# Nanobody Recognition of a Strand-and-Loop Surface on FlbD

The surface covered by this nanobody was a patch of strands and loops on the flagellar protein FlbD from Bacillales, presenting aromatic, aliphatic and charged side chains. All structures and binding effects described here were inferred by computation rather than observed.

Target sequence, possibly one domain of the protein: MIQLTNFKGSTFTINAMYIEKIESLPDTTITLVNGRKYFVQESETDVIQLSTAFYQAIGFKSWHMQAGEEDGR

Starting nanobody: QVQLQESGGGLVQPGGSLRLSCSASGSSLPIQIMGWYRQALGKQRELVANIALSGRTYYIDSVKGRFTISRDNAKNMVYLQMNSLKPEDTAVYFCNARLNDESRGGEISSYWGQGTQVTVSS

Residues were numbered sequentially along each chain, without an antibody scheme. Initially, the binder's CDR1 lay against target F7, D27 and F39, its CDR2 against target L25 to D27, and its CDR3 against target K8 and R36 to F39. Each candidate was made by changing the binder that was then the running best.

## Candidate 1

With Q32R, T57I and R98Q, the binder was predicted to grip the target better. In CDR1, R32 kept glutamine's packing on target F7 and F39 but lost its hydrogen bond to D27. In CDR3, Q98 still rested on target F39, while CDR2 position 57 remained marginal to target P26. Binder E102 lost its salt bridge to target K8. These contacts did not explain the gain, but all three changes were carried forward.

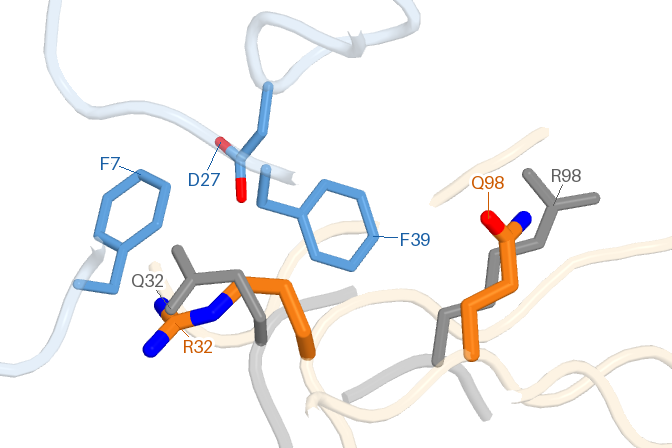
Q32R and R98Q beside target F7, D27 and F39, with old side chains in gray, new ones in orange and target residues in blue. These views use one predicted model apiece and draw its polar contacts as dashes; the discussion ignores those that don't recur across predictions.

## Candidate 2

With I33L, N100F and G105S, the binder's modelled hold loosened. No reliable pose emerged. In CDR1, I33 had packed on target D27 and F39, whereas CDR3 positions 100 and 105 had only grazed the target. Leucine's different branching may have fitted poorly, though it was not tested alone. The running best stood.

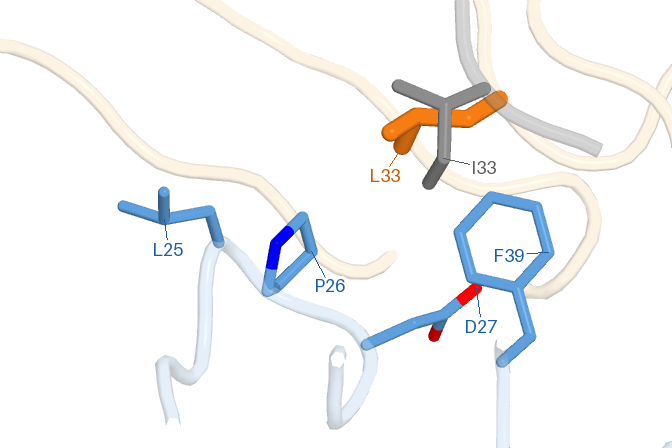
I33L near target L25, P26, D27 and F39.

## Candidate 3

N50S, I57T and N100H, compared with the running best, were predicted to roughly preserve affinity. In CDR2, S50 retained asparagine's hydrogen bond to the backbone of target L25, and position 57 stayed peripheral. H100 reached target N6 and K8, and binder E102 regained its salt bridge to K8. The added contacts brought no net benefit, and the changes were not kept.

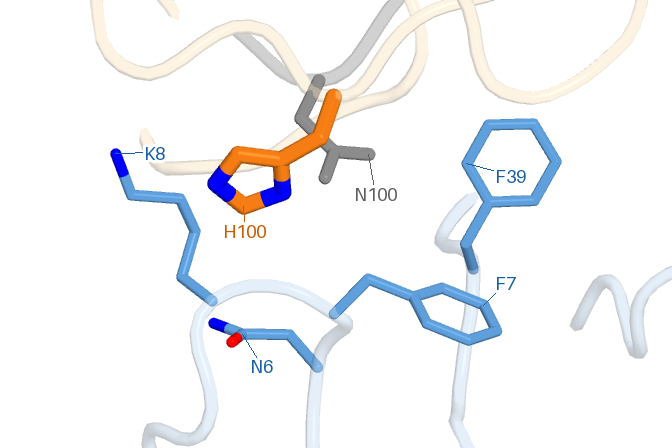
N100H with target N6, F7, K8 and F39.

## Candidate 4

The computed outcome of I33L, R56Q and Y58R was a loss of engagement. The pose became uncertain. In CDR2, R56 had formed a salt bridge with target D27 and bonded to the P26 backbone, while Y58 had covered target L25 and P26. Altering either could have mattered, as could the recurring I33L. The candidate was discarded.

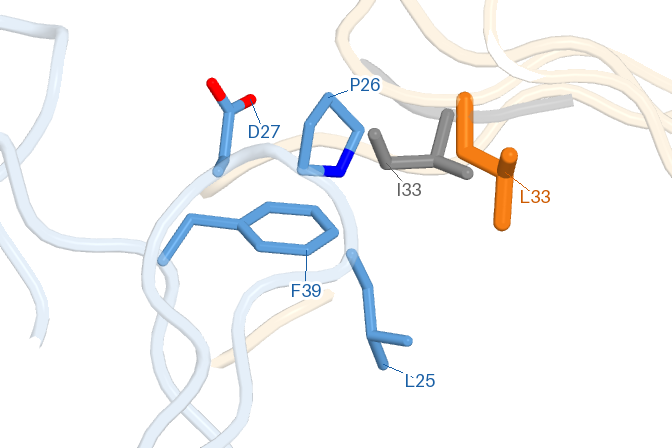
I33L amid target L25, P26, D27 and F39.

## Candidate 5

Introduced together, I33V, R56K and N100S gave a greatly improved predicted affinity. V33 kept its contact with target F39 but withdrew from D27. K56 still packed on target P26, without arginine's hydrogen bond or salt bridge, and S100 remained peripheral. The smaller valine may have relieved crowding beside the acidic D27, although no change could be credited individually. This became the running best.

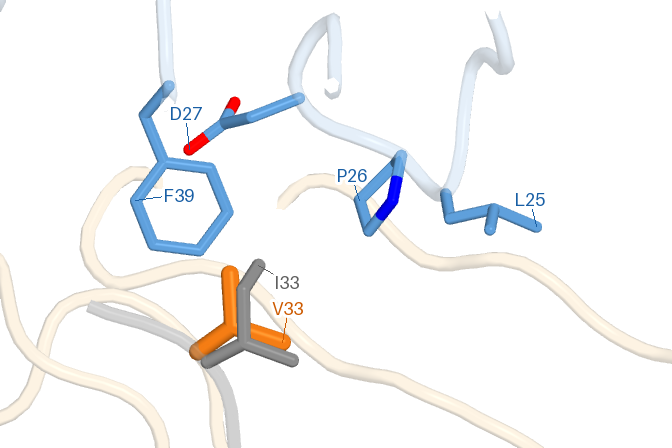
I33V alongside target L25, P26, D27 and F39.

## Candidate 6

With R32N, G105K and E107M, the binder was expected to grip the target far worse. The shorter N32 touched target F39 but no longer F7. In CDR3, M107 preserved packing on target R36 and Y38 but lost glutamate's salt bridge to R36. K105 made little contact and may have added unwelcome positive charge near this basic strand. None was retained.

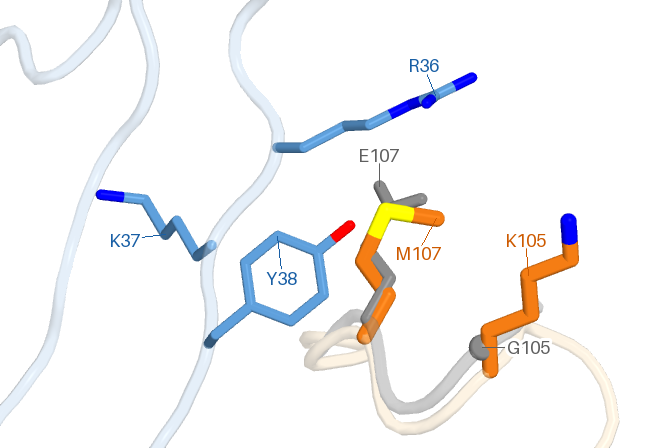
E107M and G105K with target R36, K37 and Y38.

## Candidate 7

With V33Y, G106D and I108T, the predicted hold loosened sharply. No dependable pose was found. In CDR3, I108 had packed on target K37, Y38 and F39 and shared a backbone hydrogen bond with K37, while G106 had been marginal. Threonine offered less hydrophobic surface, and tyrosine at 33 may have been too large beside target F39. The running best was unchanged.

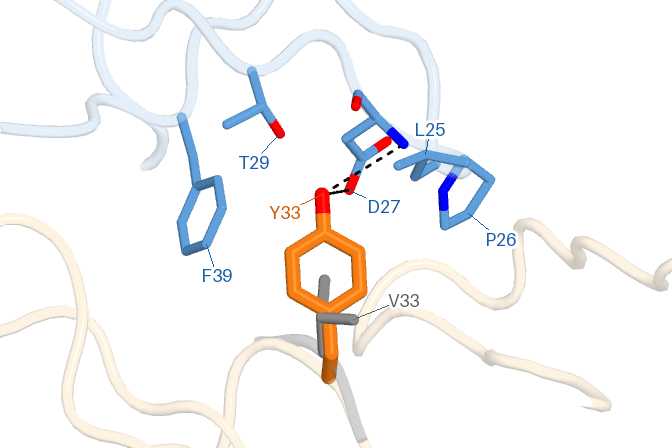
V33Y near target L25, P26, D27, T29 and F39.

## Candidate 8

I57V, E102I and I108M were predicted to reduce affinity greatly relative to the running best. The binder's placement was again uncertain. I57 had scarcely met the target, but E102 in CDR3 had rested on target K8. Methionine kept position 108 hydrophobic, so isoleucine's branched shape may also have mattered. The candidate was set aside.

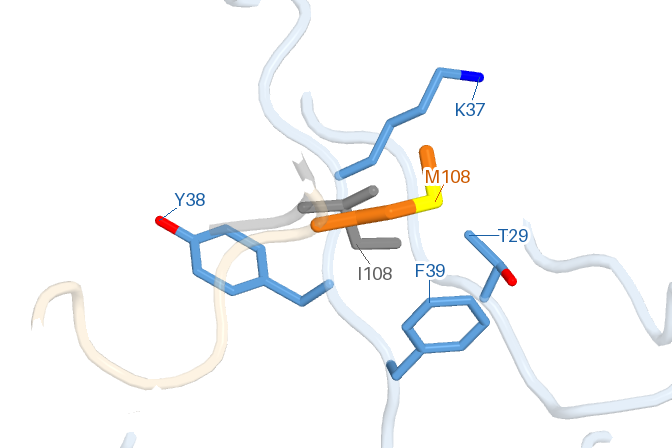
I108M with target T29, K37, Y38 and F39.

## Candidate 9

The modelled outcome of G106N was an improvement in engagement. Where glycine had only brushed target K37 and Y38, asparagine hydrogen-bonded to N6 and packed on F12 and Y38. Binder E102 also gained hydrogen bonds to target N6 and S10. The compact amide apparently filled unused space and organized a polar network. This single change joined the running best.

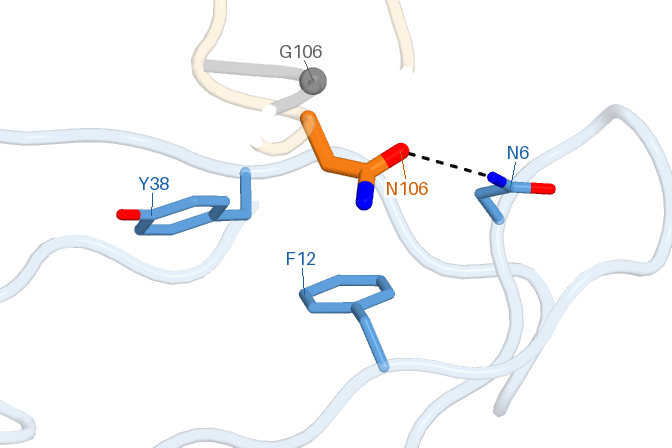
G106N beside target N6, F12 and Y38.

## Candidate 10

Introduced into the binder, Y58R and L99G gave a severely compromised predicted affinity. R58 bonded to the backbone of target S24 and still touched P26, but lost tyrosine's packing on L25. Binder R32 gained a salt bridge to target D27. The new polar contacts seemingly could not offset the lost ring, though glycine at the largely noncontacting position 99 may also have loosened CDR3. Both changes were dropped.

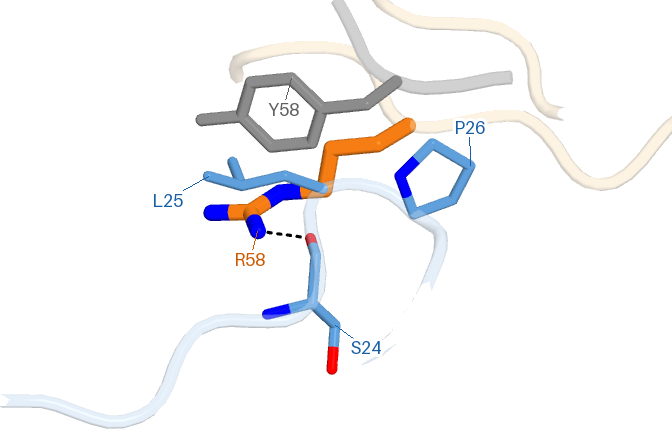
Y58R with target S24, L25 and P26.

## Candidate 11

With N50S and Y58R, the binder was computed to grip the target far worse. S50 maintained the bond to the target L25 backbone, while R58 again traded L25 packing for a bond to S24. Since N50S had appeared in the neutral candidate 3, losing the tyrosine was the likelier cause. The running best remained.

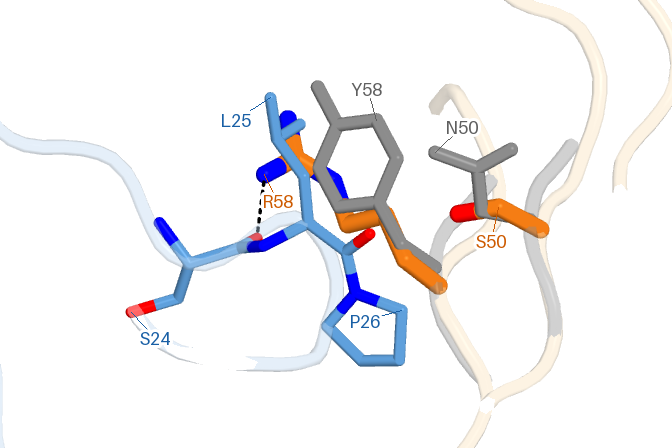
Y58R and N50S beside target S24, L25 and P26.

## Candidate 12

With R32Y and E102H, the expected hold loosened. Y32 packed on target F7 and F39, as arginine had. H102 lay against target N6, F7 and K8 but lacked glutamate's hydrogen bonds to N6 and S10, suggesting that a carboxylate suited this polar site better. Neither change was adopted.

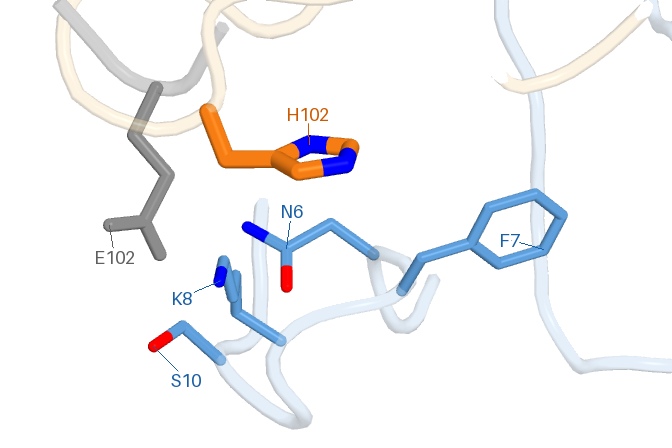
E102H with target N6, F7, K8 and S10.

## Candidate 13

L99I and I108E, compared with the running best, were predicted to reduce affinity substantially. No trustworthy pose resulted. Binder L99 had been peripheral, whereas I108 had lain against target K37 to F39. Placing a charge against those aromatic rings was probably costly, despite the nearby lysine. The candidate was rejected.

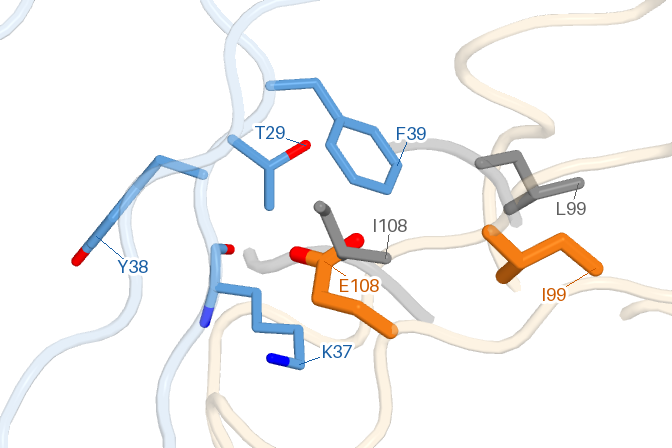
I108E and L99I near target T29, K37, Y38 and F39.

## Candidate 14

The predicted outcome of G105V and N106Y was a large loss of engagement. Y106 touched target N6 without hydrogen bonding and left F12 and Y38, while binder E102 lost its bonds to target N6 and S10. The ring was probably too bulky for this network. V105 added no packing and may have restricted the loop. The running best was retained.

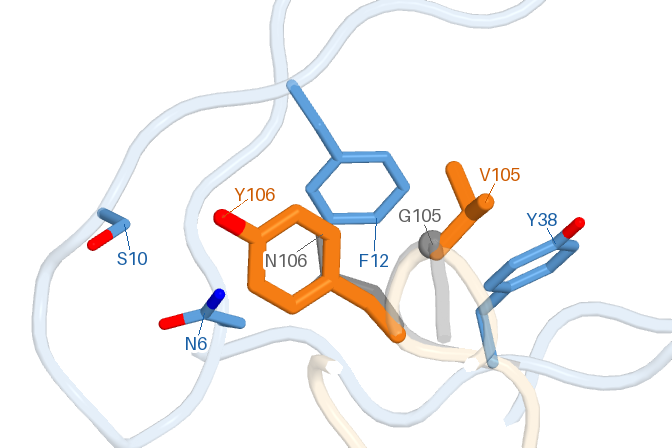
N106Y and G105V with target N6, S10, F12 and Y38.

## Candidate 15

Introduced together, R32K and G105A gave a heavily compromised computed affinity. K32 still packed on target F7 and F39, and A105 remained marginal. Elsewhere, binder A52 lost contact with target P26, and binder N106 with target Y38. Arginine's flat guanidinium or glycine's backbone freedom may have supported the fit, but their roles could not be separated. Neither change was kept.

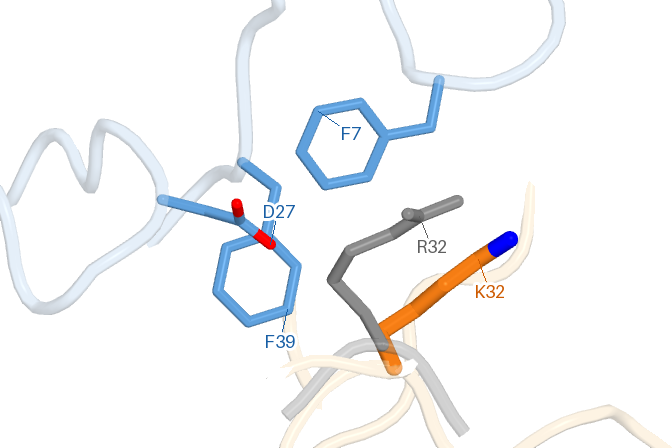
R32K beside target F7, D27 and F39.

## Candidate 16

With I51W and A52S in CDR2, the binder was predicted to grip the target better. S52 preserved alanine's packing on target P26 and added a hydrogen bond to D27. That aspartate also gained a hydrogen bond from binder S54 and a salt bridge with binder R32. Framework L47 met target L25, although binder E102 left target K8. The hydroxyl plausibly helped satisfy D27, while W51, which like isoleucine made no steady contact, may have acted indirectly. Both were carried forward.

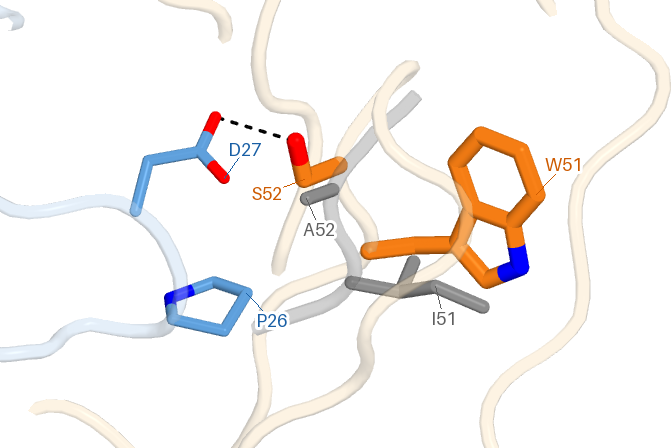
A52S and I51W with target P26 and D27.

## Candidate 17

With E102A, G105A and I108P, the modelled hold loosened drastically. The pose could not be assigned confidently. A102 could not reproduce glutamate's bonds to target N6 and S10, and G105A removed a flexible glycine. Proline, lacking an amide hydrogen, may have disrupted backbone pairing with target K37. The running best stood.

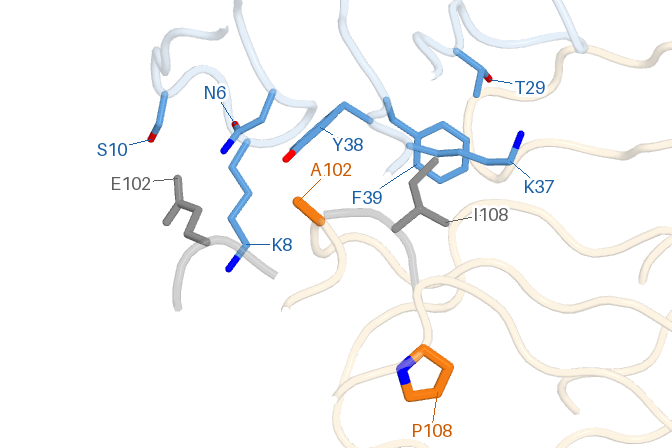
E102A and I108P laid onto the earlier design's pose, with target N6, K8, S10, T29, K37, Y38 and F39.

## The Final Design and the Target's Preferences

The best design overall was candidate 16, carrying Q32R, I33V, I51W, A52S, R56K, T57I, R98Q, N100S and G106N. It had a confidently modelled interface and was predicted to bind far better than the starting nanobody.

Final sequence: QVQLQESGGGLVQPGGSLRLSCSASGSSLPIRVMGWYRQALGKQRELVANWSLSGKIYYIDSVKGRFTISRDNAKNMVYLQMNSLKPEDTAVYFCNAQLSDESRGNEISSYWGQGTQVTVSS

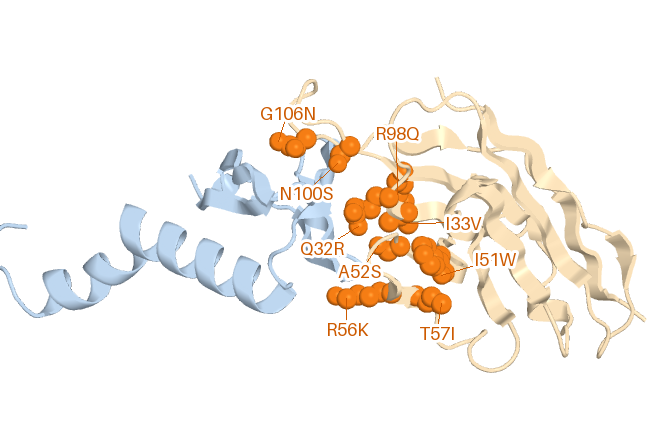
The final complex, with the target in pale blue, the binder in pale orange and side chains that differ from the start as orange spheres.

Because most changes came in groups, these preferences remained largely inferences. Around target F39, the predictions favored a compact binder V33, flanked by R32 and Q98, with the branched, hydrophobic I108 against target K37 to F39. The target's L25 to D27 segment suited an aromatic binder Y58, packing from K56, a backbone hydrogen bond from N50, and small hydroxyls at 52 and 54 for the aspartate. Target N6 and S10 suited the binder's polar N106 and E102, and target R36 paired with its acidic E107.

The predictions argued against leucine or tyrosine at binder position 33, arginine at 58 and a bulky ring at 106. Every candidate that replaced R32, E102, G105 or I108 also fared worse. Overall, they favored well-fitted packing with short polar side chains nearby, rather than simply more contacts.